Engineer: The binder covers a patch built around a target strand, with neighbouring loops and part of a helix. The target is a cytosolic protein from Streptococcus, possibly just one domain, and the binder is a 77-residue minibinder.

Target sequence: MRKGTYGEMSTDEIYRRLGYERISLDMTTEIDGATHHGIDGVYHNPNGHLPYIIAEAKYGSARLSYLKNPEIKQMSREWIGDRLKDAVGGRKYQEIKHAVKTDNVGYQLVKVRKNGDIMINNLDAKANIIKP

Starting binder: QSFAERDFVILPVPPESPSDLKERLLRRLRRESGSGRSAAELGFEPFLQEGQIVFIVDPDKPDLARRILRVARRLRR

Backbone model:
């Protein structure tokens, strides 16, 4: 989900402005229809408090994301675990697996409103927004 | 304190100077929360990056994120 409607920033551009570089190999688009089956983006900044970020984006009226399998929620640790190697390739996959074990990976939901305003929330292991 | 424990509100493409909008927004948020309250109630000072205003918001204050968005819309009119 890299592209939004006119006036909405792509997820890649959002994280680039925060100092991150996209490292996911699969540049999914709506054209191939794979965006609701794969990870939207994986980003890296060695100087960040979270060196790796795995992100899902929701845009405007498309905010209603549907899970393909009610047993496994999109962005849960299990869902990501099944897909991460394909998203970043074998070498980066091993680096990120290590970063997971050392709490150096963020799991984020990016909500982009139609007016371009953005809200980023962190997700727990079950893909719920982390609340106090 | 970690980045993983915080939410973000990002206000891209402001209609006027990002610095001016940031200061007007902070003034309005402070006034509406009960006079005399400081920007420290945000938890972190908002900052400017590439013409955007970035707020780091404590997840314990979910209504603050919504208020930032609402007030910013009104000020950009």
């Amino acid at each position: 989900m890299r592209k939004g409607t006119y006036g909405e920033m792509s997820t890649d551009e959002i994280y680039r402005r925060l100092g991150y570089e996209r490292i996911s190999l699969d540049m999914t688009t709506e054209i191939d229809g794979a965006t609701h089956h794969g990870i939207d983006g994986v980003y890296h900044n060695p100087n960040g408090h979270l060196p790796y970020i795995i992100a899902e984006a929701k845009y405007g009226s498309a905010r209603l994301s549907y899970l393909k399998n009610p047993e496994i929620k999109q962005m849960s640790r299990e869902w990501i675990g099944d897909r991460l190697k394909d998203a970043v390739g074998g070498r980066k996959y091993q680096e990120i697996k290590h970063a997971v074990k050392t709490d150096n990976v963020g799991y984020q939901l990016v909500k982009v409103r139609k007016n371009g305003d953005i809200m980023i929330n962190n997700l727990d292991a079950k893909a719920n927004i982390i609340k106090p | 304190q970690s980045f993983a424990e915080r939410d973000f509100v990002i206000l891209p493409v402001p209609p006027e100077s990002p610095s001016d909008l940031k200061e007007r927004l902070l003034r309005r948020l402070r006034r509406e929360s009960g006079s005399g309250r400081s920007a420290a109630e945000l938890g972190f000072e908002p900052f400017l990056q590439e013409g955007q205003i970035v707020f780091i918001v404590d997840p314990d204050k979910p209504d603050l994120a919504r208020r930032i968005l609402r007030v910013a819309r009104r000020l950009r009119r």

Analyst: The binder's first strand pairs with the target's I118 and I120 through backbone hydrogen bonds, while its second helix lies against target R113, D117 and M119. All structures and outcomes here come from computation rather than measurement. Each variant is compared with the reference, the best design so far.

Engineer: What happens to predicted binding if we go with L69Q?

Analyst: It gets weaker. L69, in the binder's second helix, rests against target R113 and D117, and with glutamine the complex has no reliable pose. Leucine may provide a nonpolar surface for the carbon portions of those charged side chains, which an amide supplies poorly.

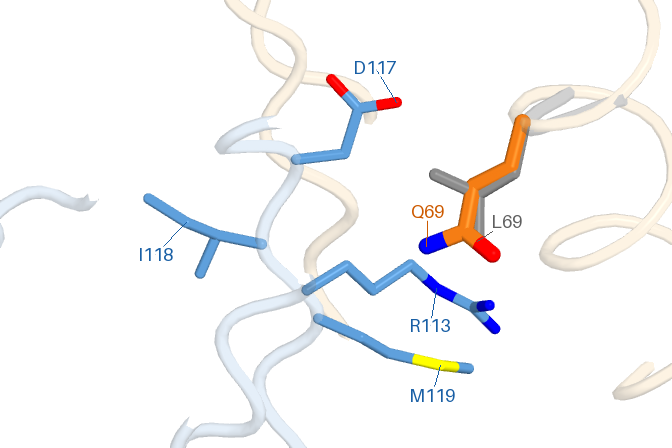
L69Q laid onto the earlier pose near target R113, D117, I118 and M119, with the old side chain gray, the new one orange and target residues blue. Only one of the repeated predictions is pictured each time, with dashes for its possible hydrogen bonds; the text goes by what most predictions agree on, which may be fewer bonds.

Engineer: Is D7N/F8I/P59Q likely to make the binder stickier toward the target?

Analyst: Yes, likely much stickier, and it becomes the reference. On the first strand, N7 keeps the hydrogen bond to target N121 while shedding a negative charge, and I8 keeps the backbone pairing and packing with target I120. In a loop, P59 only grazes target I130 and P132, whereas Q59 lies against I130 and hydrogen-bonds to its backbone. Binder P62 also gains contact with target P132, although binder R73 now sits near the like-charged target R113. Both the new bond and isoleucine's preference for strands could help, but the credit can't be divided.

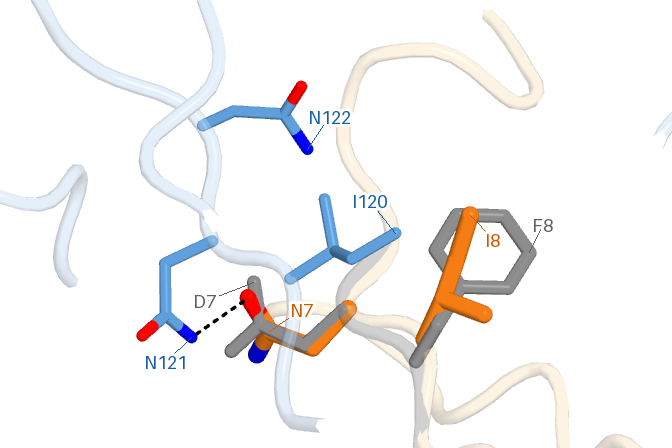
F8I and D7N beside target I120, N121 and N122.

Engineer: Could you tell me whether A4F/L11V/D60W tends to improve or spoil binding?

Analyst: It spoils predicted binding badly. In the reference, binder A4 touches target L50 and bonds through its backbone to target N122, L11 leans on target D117, and D60 on target P132. The variant has no dependable pose. Two bulky rings might crowd the loops, or the shorter valine might lose its reach; any of the three could be responsible.

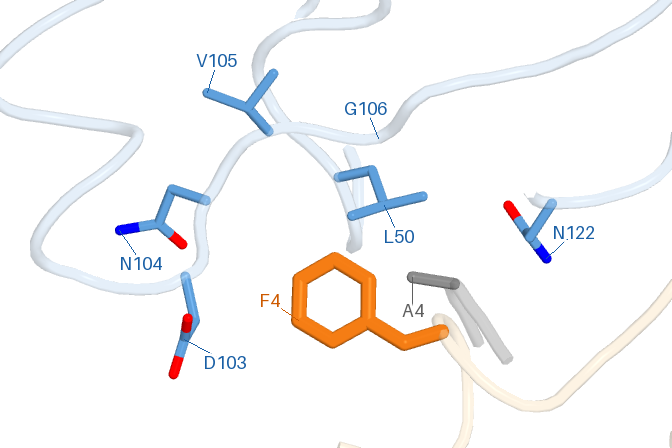
A4F among target L50, G106, N122 and nearby residues.

Engineer: What happens if we go with V9T?

Analyst: Predicted binding gets far weaker. V9 sits in the binder's pairing strand against target M119, and threonine leaves the docking uncertain. The shape is nearly the same, with a hydroxyl replacing a methyl, which suggests that this spot needs nonpolar character.

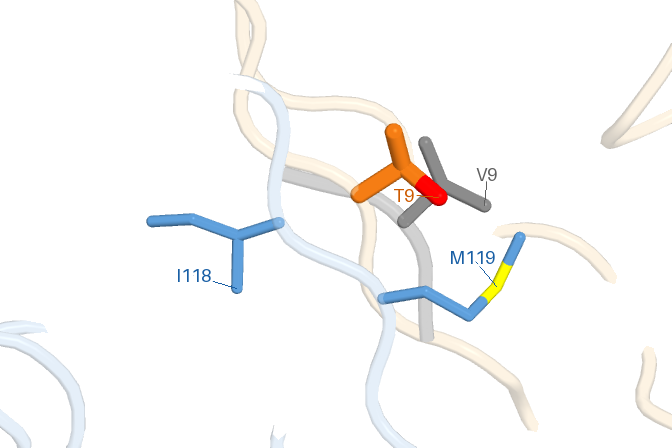
V9T next to target I118 and M119.

Engineer: Is R76Q likely to make the binder stickier?

Analyst: No, likely far less sticky. R76, at the end of the second helix, forms a salt bridge with target D117, while neutral Q76 makes no lasting contact. Binder R73 takes up a bridge to D117, but binder L11 loses that residue and binder P62 loses target P132. The replacement bridge apparently doesn't make up for the original arrangement.

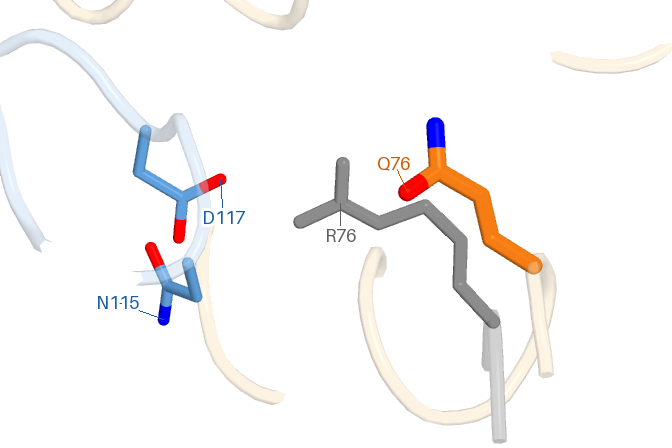
R76Q near target N115 and D117.

Engineer: Does V9S tend to improve or spoil binding?

Analyst: It spoils it severely in the prediction. Valine's contact with target M119 gives way to a complex with no trustworthy pose. Serine is both smaller and more polar, so it probably covers the methionine poorly, consistent with the threonine result.

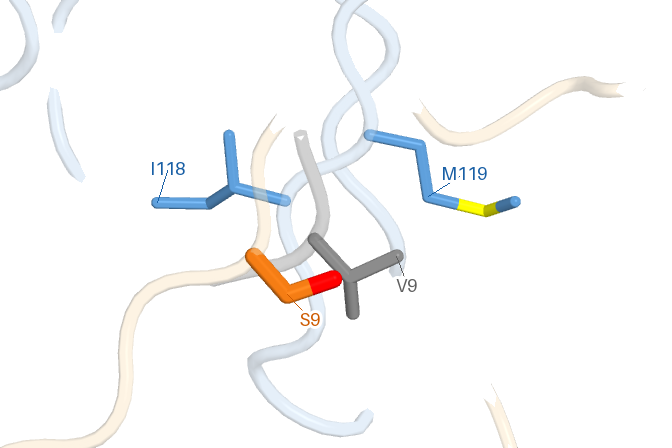
V9S beside target I118 and M119.

Engineer: What happens to binding with L11Y?

Analyst: It is predicted to drop sharply. L11 lies toward the end of the binder's first strand, against target D117, and the tyrosine variant can't be placed with confidence. A long, rigid ring may fit poorly beside the aspartate that binder R76 also reaches.

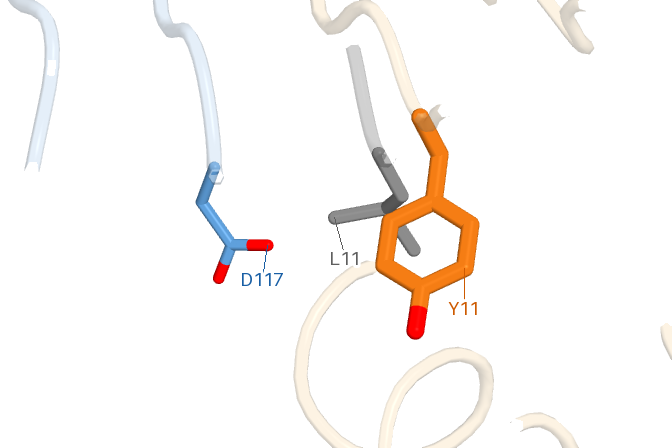
L11Y alongside target D117.

Engineer: Is L69E likely to make it stickier?

Analyst: No, likely much less sticky. Leucine's contacts with target R113 and D117 are replaced by no clear binding mode. Glutamate could in principle pair with the arginine, but it would also approach the aspartate. Since neutral glutamine weakens the prediction too, lost nonpolar packing is the simpler explanation.

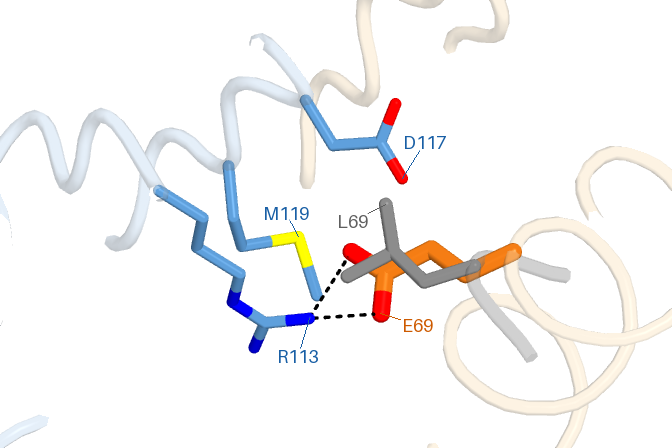
L69E near target R113, D117 and M119.

Engineer: Can you say whether P12S/P62F/A65E improves or spoils binding?

Analyst: It is expected to spoil it badly. Binder P12 rests on target G116, while in the second helix P62 meets target P132 and A65 meets target M119. No convincing pose remains. A charge beside the methionine is one suspect, but removing two rigid prolines and adding a ring could matter as much.

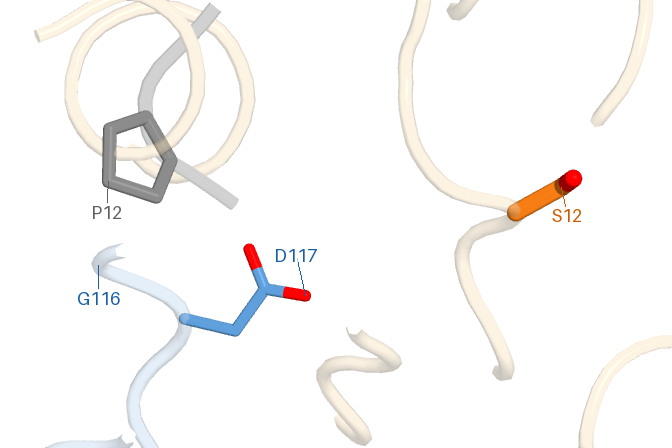
P12S laid onto the earlier pose, by target G116 and D117.

Engineer: And what happens if we go with L11D?

Analyst: Computed binding gets far weaker. Leucine's packing against target D117 gives way to an unresolved pose. Aspartate would put one negative charge beside another, and it is a poor strand former. Taken with tyrosine, this suggests that the position suits a medium-sized aliphatic side chain.

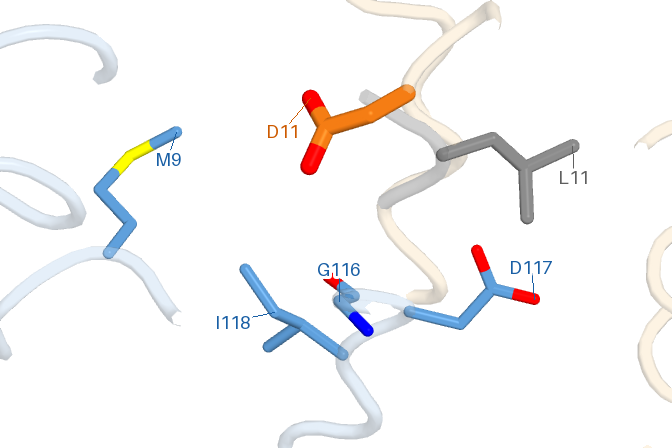
L11D laid onto the earlier pose, among target M9, G116, D117 and I118.

Engineer: Is L69S likely to be stickier toward the target?

Analyst: No, likely far less sticky, with the docking again uncertain. Serine is probably too short and polar to fill leucine's place against target R113 and D117. Amide, acid and hydroxyl all lower the prediction here, pointing to a need for a hydrophobic side chain.

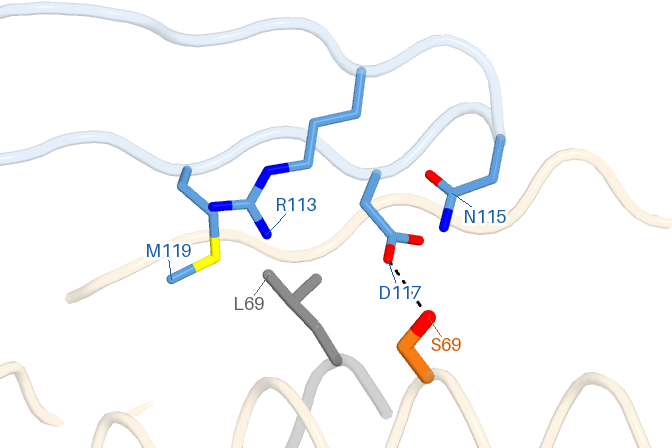
L69S with target R113, N115, D117 and M119.

Engineer: Does A4S/E5N/V9K tend to improve binding or spoil it?

Analyst: It spoils it heavily in the model. In the binder's opening loop, A4 contacts target L50 and N122, and E5 only brushes N122; V9 sits on target M119. The variant finds no credible pose. Lysine at position 9 is a plausible cause, given the other polar replacements there, but the loop changes aren't tested separately.

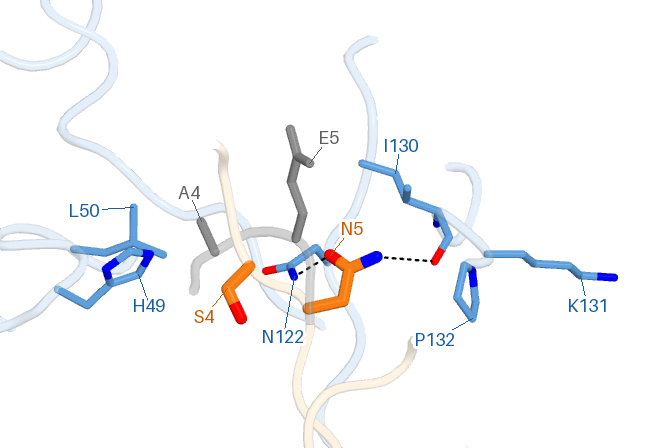
A4S and E5N near target H49, L50, N122 and I130 to P132.

Engineer: What happens to binding if we go with I8Y?

Analyst: It is predicted to get much weaker. Tyrosine keeps both the backbone pairing and the side-chain contact with target I120. However, binder A4 comes away from target L50, and binder A65 from target M119. The larger ring may disturb how the binder sits, even though the local contacts survive.

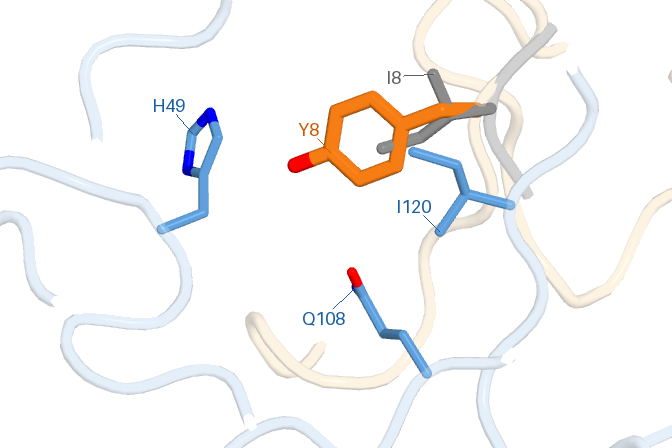
I8Y beside target H49, Q108 and I120.

Engineer: Is I56L likely to make the binder stickier?

Analyst: Yes, likely stickier, and it is carried into the reference. Position 56 is in the binder's third strand, and neither side chain holds a contact with the target, so the interface doesn't explain the gain. Moving the branch point might adjust the binder's own packing.

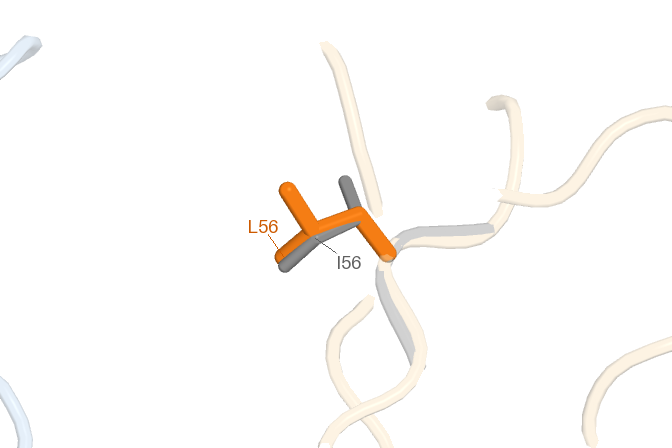
I56L, with no target residue close enough to be drawn.

Engineer: Could you tell me whether V9A improves or spoils binding?

Analyst: It tends to spoil predicted binding. Alanine gives up valine's contact with target M119 and only skims target I118. Binder I10 also loses target L18, L11 loses target D117, and Q59 loses its bond to the backbone of target I130. A pose survives, unlike with the polar replacements, so size seems to matter as well as nonpolar character.

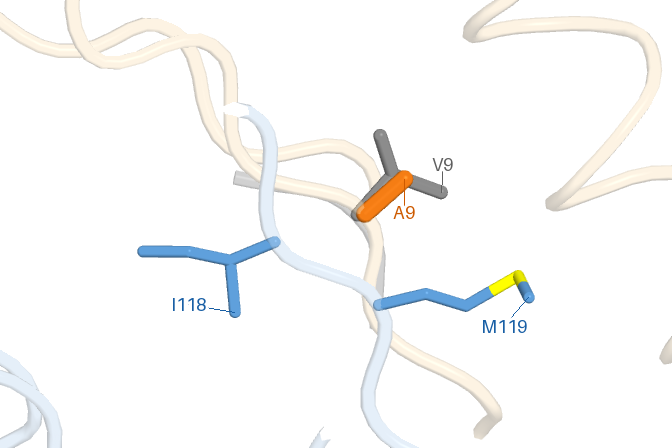
V9A by target I118 and M119.

Engineer: What happens if we go with S2D?

Analyst: Predicted binding improves, making this the new reference. Near the binder's N-terminus, serine hardly reaches target L50, whereas aspartate settles against target H49 and the pose shifts. Binder F3 gains packing on target L18 and a backbone hydrogen bond to target Q108, and binder A4 reaches target I53. In exchange, binder I10 leaves L18, and binder E50 loses its salt bridge to target R16 and its packing on target R17. A better-seated opening loop may outweigh those losses.

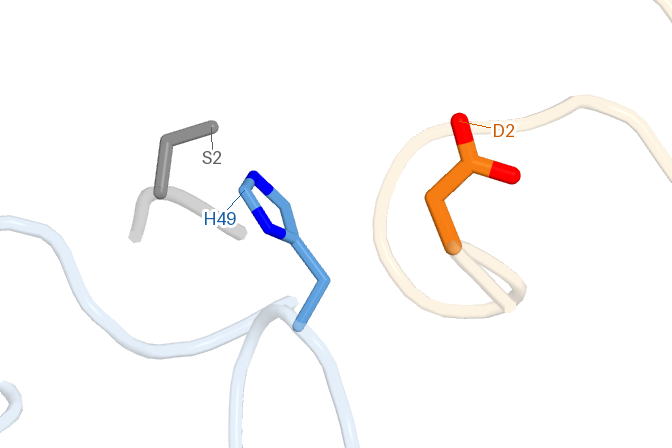
S2D beside target H49, with the old binder laid onto the new pose.

Engineer: Is F3L/R6M/Q52E likely to make it stickier?

Analyst: No, likely far less sticky. Binder F3 lies against target L18 and Y20 and bonds to target Q108, but leucine keeps only L18. M6 retains the backbone bond to target N122. On the third strand, E52 turns a glancing contact into a salt bridge with target R17. Elsewhere, binder D60 gains target P132 and binder R66 gains target M119, while V9 loses M119 and Q59 loses N122. The missing aromatic contacts may matter, though no change is isolated, and the new bridge doesn't rescue the combination.

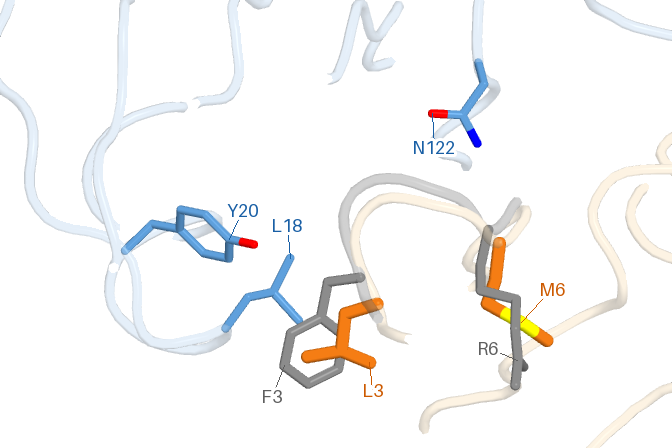
F3L and R6M near target L18, Y20 and N122.

Engineer: Does P62W tend to improve or spoil binding?

Analyst: It tends to spoil it, by prediction. P62, early in the second helix, nestles against target I129 and K131. Tryptophan keeps K131 but trades I129 for M119, which binder V9 then loses. Binder A4 and E5 also lose target I53 and L50, respectively. Binder E50 regains its contacts with target R16 and R17, but nears the like-charged target E13. The big ring seems to displace useful packing.

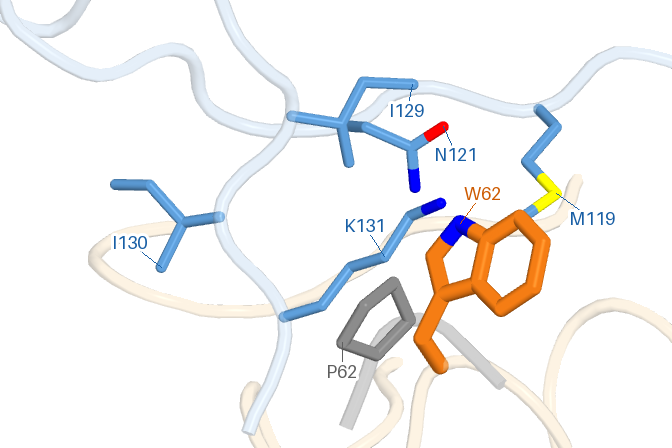
P62W among target M119, N121, I129, I130 and K131.

Engineer: Which design comes out best overall?

Analyst: The one carrying S2D/D7N/F8I/I56L/P59Q. It is predicted to bind far better than the start, with a confidently modelled interface.

Final binder: QDFAERNIVILPVPPESPSDLKERLLRRLRRESGSGRSAAELGFEPFLQEGQIVFLVDQDKPDLARRILRVARRLRR

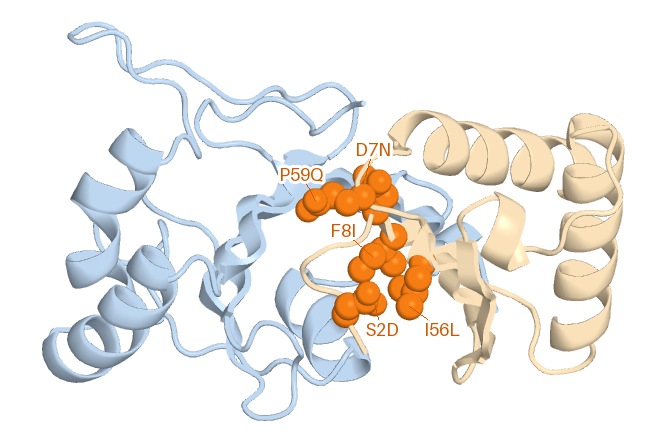
The whole final complex, with the target pale blue, the binder pale orange and side chains that differ from the start as orange spheres.

Engineer: So what does this target want from a binder?

Analyst: The predictions favor a strand paired with target I118 and I120 through binder I10 and I8, with valine at 9 against target M119 and leucine at 11 against target D117. From the helix, they favor hydrophobic L69 over target R113, D117 and M119, positively charged R76 bridging to D117, and compact P62 by target I129 and K131.

In the opening loop, they favor aspartate at 2 by target H49, in a pose where F3 covers target L18 and Y20 and A4 meets target L50 and I53. N7 and Q59 come as a package with I8, and leucine at 56 helps without touching the target.

They disfavor polar side chains at binder positions 9 and 69, shrinking 9 to alanine, an acid at 11, losing the charge at 76, and tyrosine at 8 or 11 or tryptophan at 62.